Mutating a nanobody against a YHS domain-containing protein

The target was a YHS domain-containing protein from a Leptospiraceae bacterium.

Target sequence: MRTILFTILLLSLSSAIGAREIYVKDGLGNSGYDVVSYFTDGKAIRGNPFYESKYLGVTWRFSSEANKKLFDANPEKYMPQYGGYCAWAVAEKDELYPTDPKAFAIKNGKLYLNYDEDVQSDWLEDAERFIQKADKNWKHHQ

Starting nanobody, numbered sequentially along the chain: QVQLQESGGGLVQAGGSLRLSCAASGSSFTFKIMGWYRQAPGKQREFVAISFDDGTRYAGSVKGRFTISRDNAKNTVYLQMNSLEPEDTAVYYCNVFRKTRDYWGQGTQVTVSA

A model of the two together, with the target as the first chain:
């Protein structure tokens, strides 16, 4: 039993101890976009239902079998920071906002996502400071 | 100029329910991100619930008791508060967020008596 509490099905609201907050849209991590392609191709590519993996209880889709194999060999390398929630919102609001898979950046080998392109633009102007703030705040959501 | 008007606050006994409403006016656009925050006396403002285009989130202390909903045609967000507890006593603020800016209402008092 992953949770000790009475209500497994009640965890649709997600308060599991030790559970990692991961952004899910329509049952898919990163809105069904390939998390590996940001690293290999430098762009957001929609995943294919034929290439899926489960990791941390979340379904992830990939644009190719090669990218699926890369993820399966080392999923933590490709996992987005802050579970795939908005990096700006974690930094400035200490809150979990959804993300646009096209509003991304890789900084020091790590994937950061933001709510939309407007938020991404503001985030990029001071990314190191926002990362430091979000890294501290993210501890509140673990 | 965006204006937010909360309504529906009041006094209720523990275990009771209230429904808050907040209408956004003074704007020609529909807000995608609308939410509720609260501030108890002597405490900092805290998150309660938020509605995005395609989902909602709740503070842990209100999950299962509070439900956020919205009517985009009216630019209005609602908070249904059930099973109220004295610890829910606070001024409740409506919030909308757009382009890294927050807009706030003036607040509506909710008081939950034991």
């Amino acid at each position: 039993m992953r949770t000790i509490l009475f209500t497994i099905l009640l965890l649709s609201l997600s308060s599991a101890i030790g559970a990692r907050e991961i952004y899910v849209k329509d049952g898919l991590g990163n809105s069904g976009y390939d998390v590996v392609s940001y690293f290999t191709d430098g762009k957001a590519i929609r995943g294919n239902p034929f290439y899926e993996s489960k990791y941390l209880g979340v379904t992830w889709r990939f644009s190719s079998e090669a990218n699926k194999k890369l993820f399966d060999a080392n999923p933590e390398k490709y996992m987005p920071q802050y579970g795939g929630y908005c990096a700006w919102a974690v930094a400035e609001k200490d809150e979990l906002y959804p993300t646009d898979p096209k509003a991304f950046a890789i900084k020091n080998g790590k994937l950061y996502l933001n709510y939309d392109e407007d938020v991404q633009s503001d985030w990029l102007e001071d990314a190191e400071r926002f990362i430091q703030k979000a890294d501290k705040n993210w501890k509140h959501h673990q | 100029q965006v204006q937010l008007q909360e309504s529906g606050g009041g006094l209720v006994q523990a275990g009771g329910s209230l429904r808050l409403s907040c209408a956004a006016s003074g704007s020609s656009f529909t807000f995608k991100i609308m939410g509720w925050y609260r501030q108890a006396p002597g405490k900092q403002r805290e998150f309660v619930a938020i509605s995005f285009d395609d989902g909602t989130r709740y503070a842990g202390s209100v999950k299962g008791r509070f439900t956020i909903s919205r009517d985009n045609a009216k630019n209005t967000v609602y908070l249904q508060m059930n099973s109220l507890e004295p610890e829910d006593t606070a001024v409740y603020y409506c919030n909308v967020f757009r382009k890294t800016r927050d807009y706030w209402g003036q607040g509506t008092q909710v008081t939950v008596s034991a």

Every structure and every effect on binding described here was computed rather than measured.

1. Adding F52G/R57D to the starting binder, the first parent, was predicted to make binding far weaker. In the parent's CDR2, Phe52 lay against target Tyr97 and Pro98, while Arg57 formed a salt bridge with target Glu21, hydrogen-bonded to Tyr85 and touched Leu96. The variant could not be placed reliably on the target. Removing the ring or reversing the charge could each have been responsible.

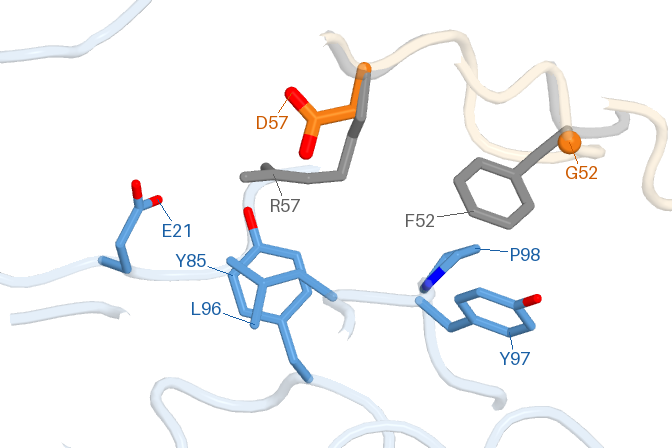
R57D and F52G overlaid on the parent's pose near target Glu21, Tyr85, Tyr97 and Pro98, with old side chains gray, new ones orange and target residues blue. Only one of the repeated predictions is pictured each time, with dashes for its possible hydrogen bonds; the text counts only contacts that most of the models share.

2. Following I50Y/F52I, the modelled complex showed severely impaired binding. Binder Ile50 and Phe52 had both rested on target Tyr97, and the variant had no dependable binding orientation. Exchanging the aromatic and branched side chains kept this patch largely hydrophobic, so its shape probably mattered too.

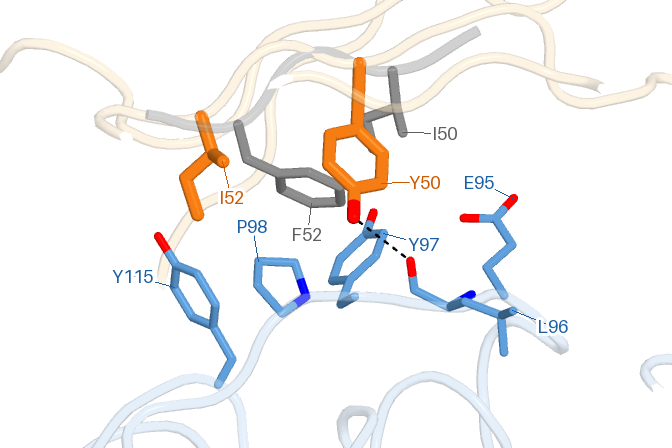
F52I and I50Y beside target Leu96, Tyr97, Pro98 and Tyr115.

3. The R57M/F97W variant was predicted to bind much less tightly than the parent. Methionine removed the charge that had paired binder Arg57 with target Glu21, and tryptophan enlarged a CDR3 side chain that had sat against target Trp88, Lys93 and Tyr97. Lost attraction and crowding were both plausible, but no trustworthy structure emerged to distinguish them.

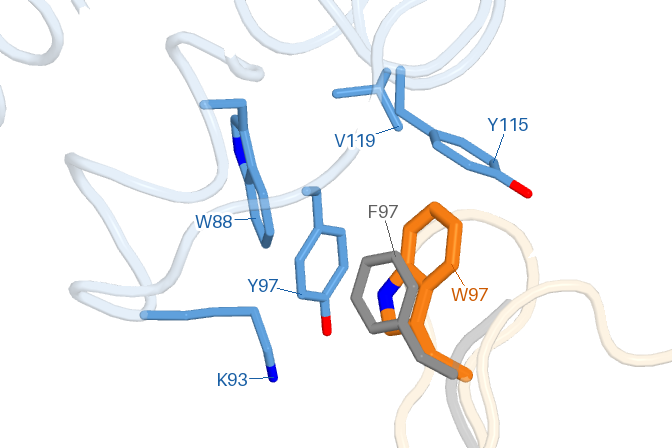
F97W overlaid on the parent's pose among target Trp88, Lys93 and Tyr97.

4. D54Q/D102E, compared with the parent, produced tighter predicted binding. Binder Gln54 replaced a salt bridge to target Lys25 with a hydrogen bond. Binder Glu102, one methylene longer than aspartate, kept the salt bridge to target Lys93 and also packed against it. Elsewhere, binder Lys32 gained a salt bridge to target Asp116, and binder Phe52 and Asp53 made new contacts with target Tyr115. These gains apparently outweighed binder Arg57 losing its hydrogen bond to target Tyr85 and binder Phe97 leaving target Tyr97. This variant became the parent.

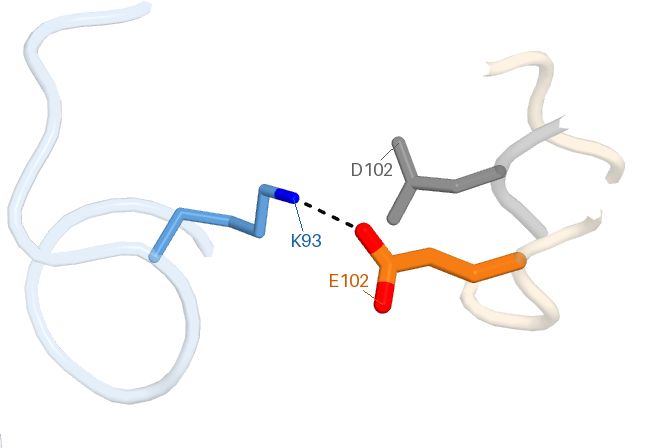
D102E next to target Lys93.

5. Adding K32I/D53Y was predicted to weaken binding greatly. Binder Lys32, in CDR1, had leaned on target Tyr115 and paired with Asp116, while binder Asp53 hydrogen-bonded to the same tyrosine. Isoleucine could not form a salt bridge, and the bulky new tyrosine may have fitted poorly, though the variant's placement was too uncertain to tell.

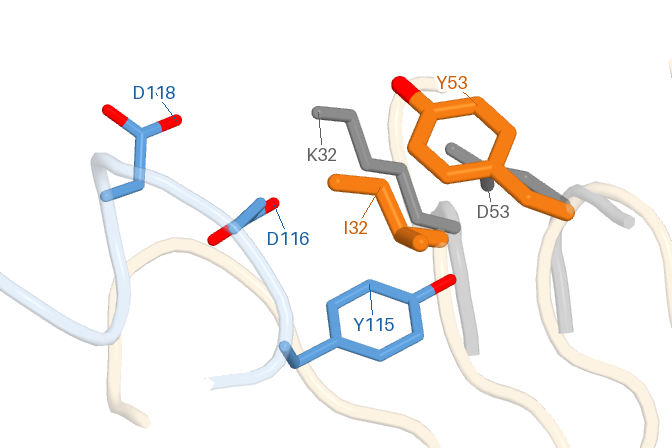
K32I and D53Y overlaid on the parent's pose near target Tyr115, Asp116 and Asp118.

6. Following F52I/R57L, computed binding was badly impaired, and no reliable arrangement of the complex was found. In this parent, binder Phe52 touched target Tyr97, Pro98 and Tyr115, whereas binder Arg57 only grazed target Tyr85 and Leu96. That made the missing ring the likelier cause, although the mutations were not separated.

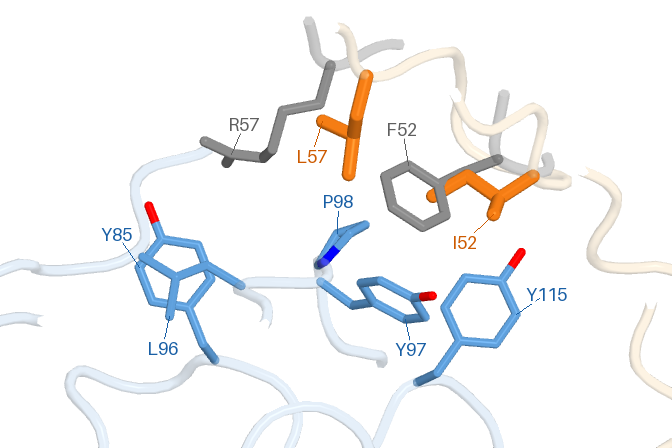
F52I and R57L with target Tyr85, Leu96, Tyr97, Pro98 and Tyr115.

7. The K99A/T100R variant was expected to bind far less tightly than the parent. In CDR3, Ala99 gave up the lysine's contacts with target Asp118 and Asp122. Binder Thr100 had nestled against target Trp88, Val119 and Asp122, hydrogen-bonding to the last. Arginine made a salt bridge to that aspartate but left the hydrophobic residues, and binder Glu102 stopped packing against target Lys93. The new charge pair seemingly could not repay the lost fit.

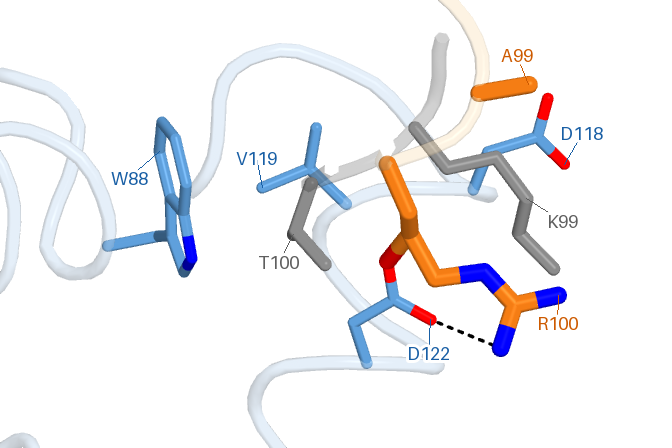
T100R and K99A near target Trp88, Asp118, Val119 and Asp122.

8. K32N/R57K produced looser modelled binding than the parent. Binder Asn32 hydrogen-bonded to target Tyr115 and Asp116, where lysine had supplied packing and a salt bridge. Binder Lys57 gained a hydrogen bond to the backbone of target Leu96. The net loss suggested that a long, positive side chain suited position 32 better than a short, neutral one.

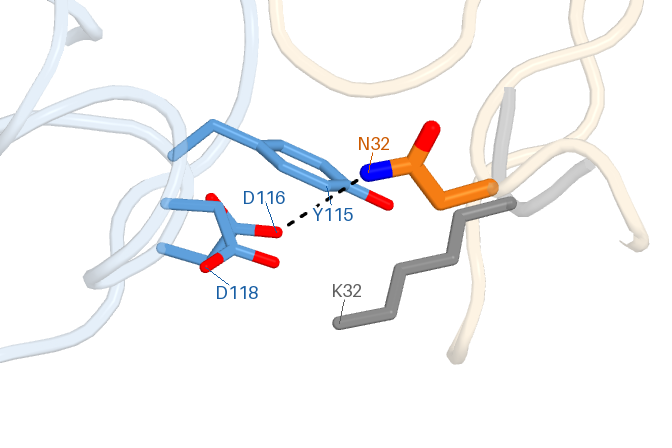
K32N beside target Tyr115, Asp116 and Asp118.

9. Adding I50F/F52A made predicted binding much weaker. Binder Ile50 and Phe52 had shared target Tyr97, and with both replaced the nanobody had no convincing position on the target. As in variant 2, a ring at position 50 did not make up for the one removed from position 52.

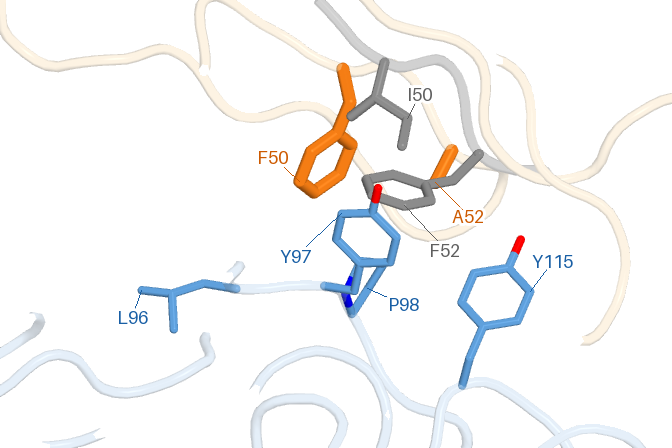
F52A and I50F near target Leu96, Tyr97, Pro98 and Tyr115.

10. Following I50W/E102D, the complex showed sharply impaired binding in the prediction. Binder Trp50 contacted target Pro98 and the Leu96 backbone instead of Tyr97, while binder Asp102 kept the salt bridge to target Lys93 without the packing. Binder Phe52 also left target Tyr97, and binder Lys32 and Asp53 lost bonds to target Asp116 and Tyr115, respectively. The large indole may have shifted the interface, and gains such as binder Arg57 pairing again with target Glu21 did not compensate.

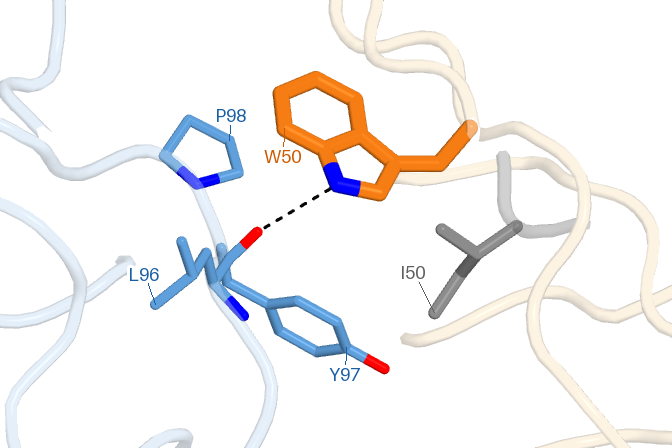
I50W alongside target Leu96, Tyr97 and Pro98.

11. The F29E/D53E variant was predicted to bind more tightly than the parent. Binder position 29, in CDR1, made no lasting target contact before or after. Binder Glu53 preserved the hydrogen bonding to target Tyr115 but came close to the like charge of target Asp116, so the mutated residues' own contacts did not explain the gain. A new salt bridge between binder Lys32 and target Asp118 may have contributed. Both mutations were carried forward in the new parent.

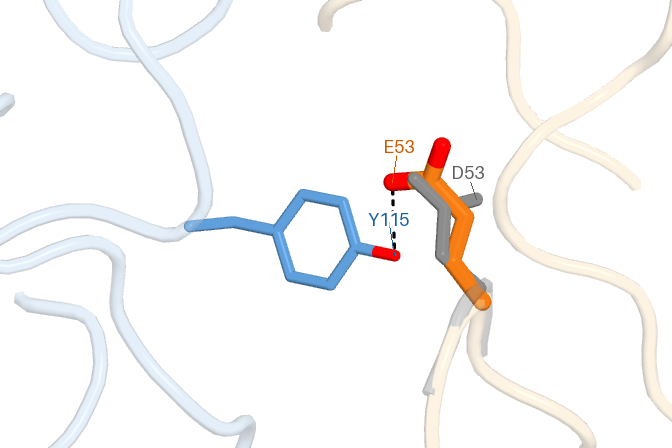
D53E next to target Tyr115.

12. R57H/E102D, compared with that parent, produced far looser computed binding. Binder His57 lost the arginine's hydrogen bond to the backbone of target Leu96, while binder Asp102 still paired with target Lys93. Binder Lys32 lost its salt bridge to target Asp118, and the backbone hydrogen bond between binder Glu53 and target Tyr115 disappeared. The shorter side chains may have altered how the whole nanobody sat.

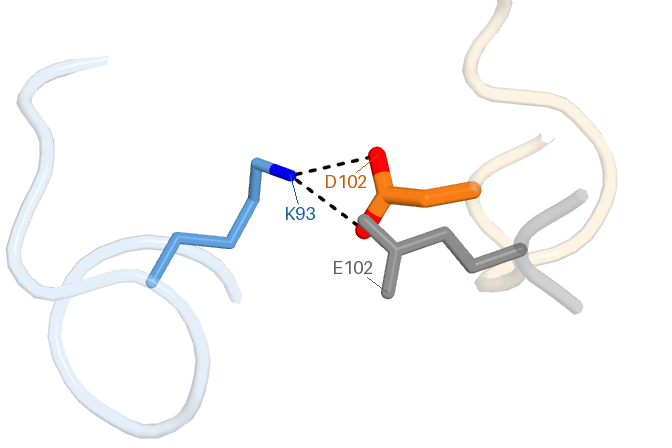
E102D beside target Lys93.

13. Adding F97V/T100Y was expected to make binding far weaker. Binder Val97 still touched target Trp88 and Lys93, but binder Tyr100 lacked the threonine's contact with target Val119 and its hydrogen bond to Asp122. Binder Lys99 also came away from target Asp118. Tyrosine retained a hydroxyl group, but probably held it too far from the backbone to do the same job.

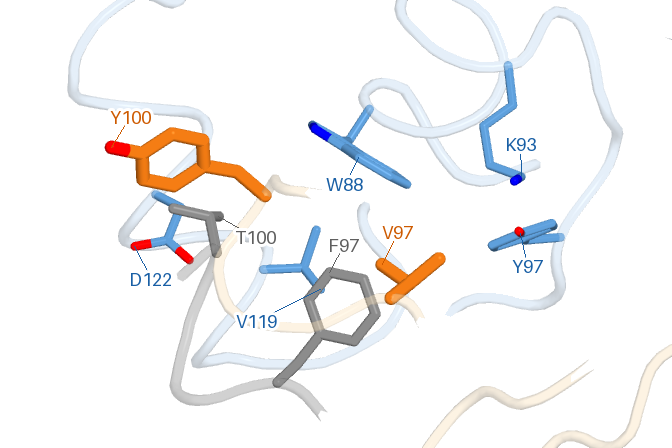
T100Y and F97V among target Trp88, Lys93, Val119 and Asp122.

14. Following Q54W/T100L, modelled binding was strongly impaired. Binder Trp54 traded a hydrogen bond to target Lys25 for contact with Pro98. Binder Leu100 still reached target Trp88, Val119 and Asp122, but had no hydroxyl to offer the aspartate. Binder Arg57 also lost its bond to target Leu96, and binder Lys99 its packing against target Asp118. Hydrophobic contact appeared to be a poor substitute for the polar bonds.

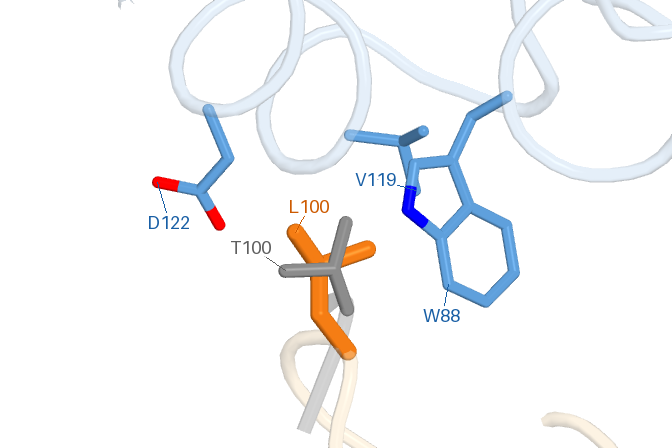
T100L near target Trp88, Val119 and Asp122.

15. The F97L/K99R variant bound more tightly than the parent in the prediction. Binder Lys99 had only rested against target Asp118, whereas Arg99 formed salt bridges with both Asp118 and Asp122 and hydrogen-bonded to the Asp118 backbone. Its broad guanidinium group probably suited acids lying one helical turn apart. Binder Leu97 kept contact with target Trp88 but released Lys93, which gained hydrogen bonds to binder Tyr37 and Asn95. Either mutation could have driven the gain, and both were kept.

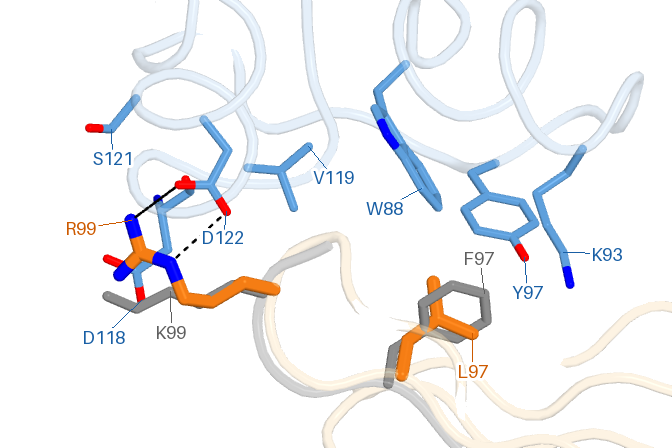
K99R and F97L with target Trp88, Lys93, Asp118 and Asp122.

The best design overall was variant 15, which carried F29E/D53E/D54Q/F97L/K99R/D102E. It had a confidently modelled interface and was predicted to bind far more tightly than the starting nanobody.

Final sequence: QVQLQESGGGLVQAGGSLRLSCAASGSSETFKIMGWYRQAPGKQREFVAISFEQGTRYAGSVKGRFTISRDNAKNTVYLQMNSLEPEDTAVYYCNVLRRTREYWGQGTQVTVSA

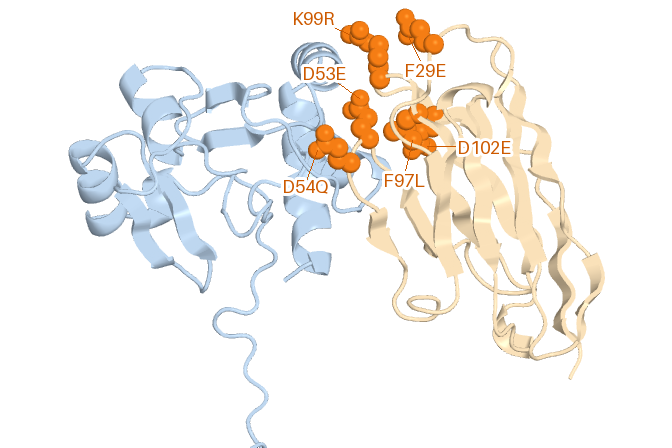
The whole final complex, with the target pale blue, the binder pale orange and side chains that differ from the start as orange spheres.

The predictions favored a binder that covered target Tyr97, Pro98 and Tyr115 with Ile33, Ile50 and the aromatic Phe52. They favored positive side chains facing the target's acidic stretch, with Lys32 at target Asp116 and Arg99 at target Asp118 and Asp122. Nearby, the small, hydroxyl-bearing Thr100 and the hydrophobic Leu97 fitted against target Trp88. Target Lys93 was best served by binder Glu102 together with Tyr37 and Asn95, while binder Glu53 and Gln54 supplied hydrogen bonds to target Tyr115 and Lys25.

Because mutations came in pairs, these individual preferences remained inferences. The predictions consistently disfavored variants that removed Phe52, put an aromatic residue at position 50, enlarged Thr100, neutralized Lys32 or shortened Glu102. Every variant replacing binder Arg57 also fared worse, although that residue was not among the final contacts. At the interface, the favored changes were modest ones that adjusted a side chain's reach while preserving its polar or hydrophobic character.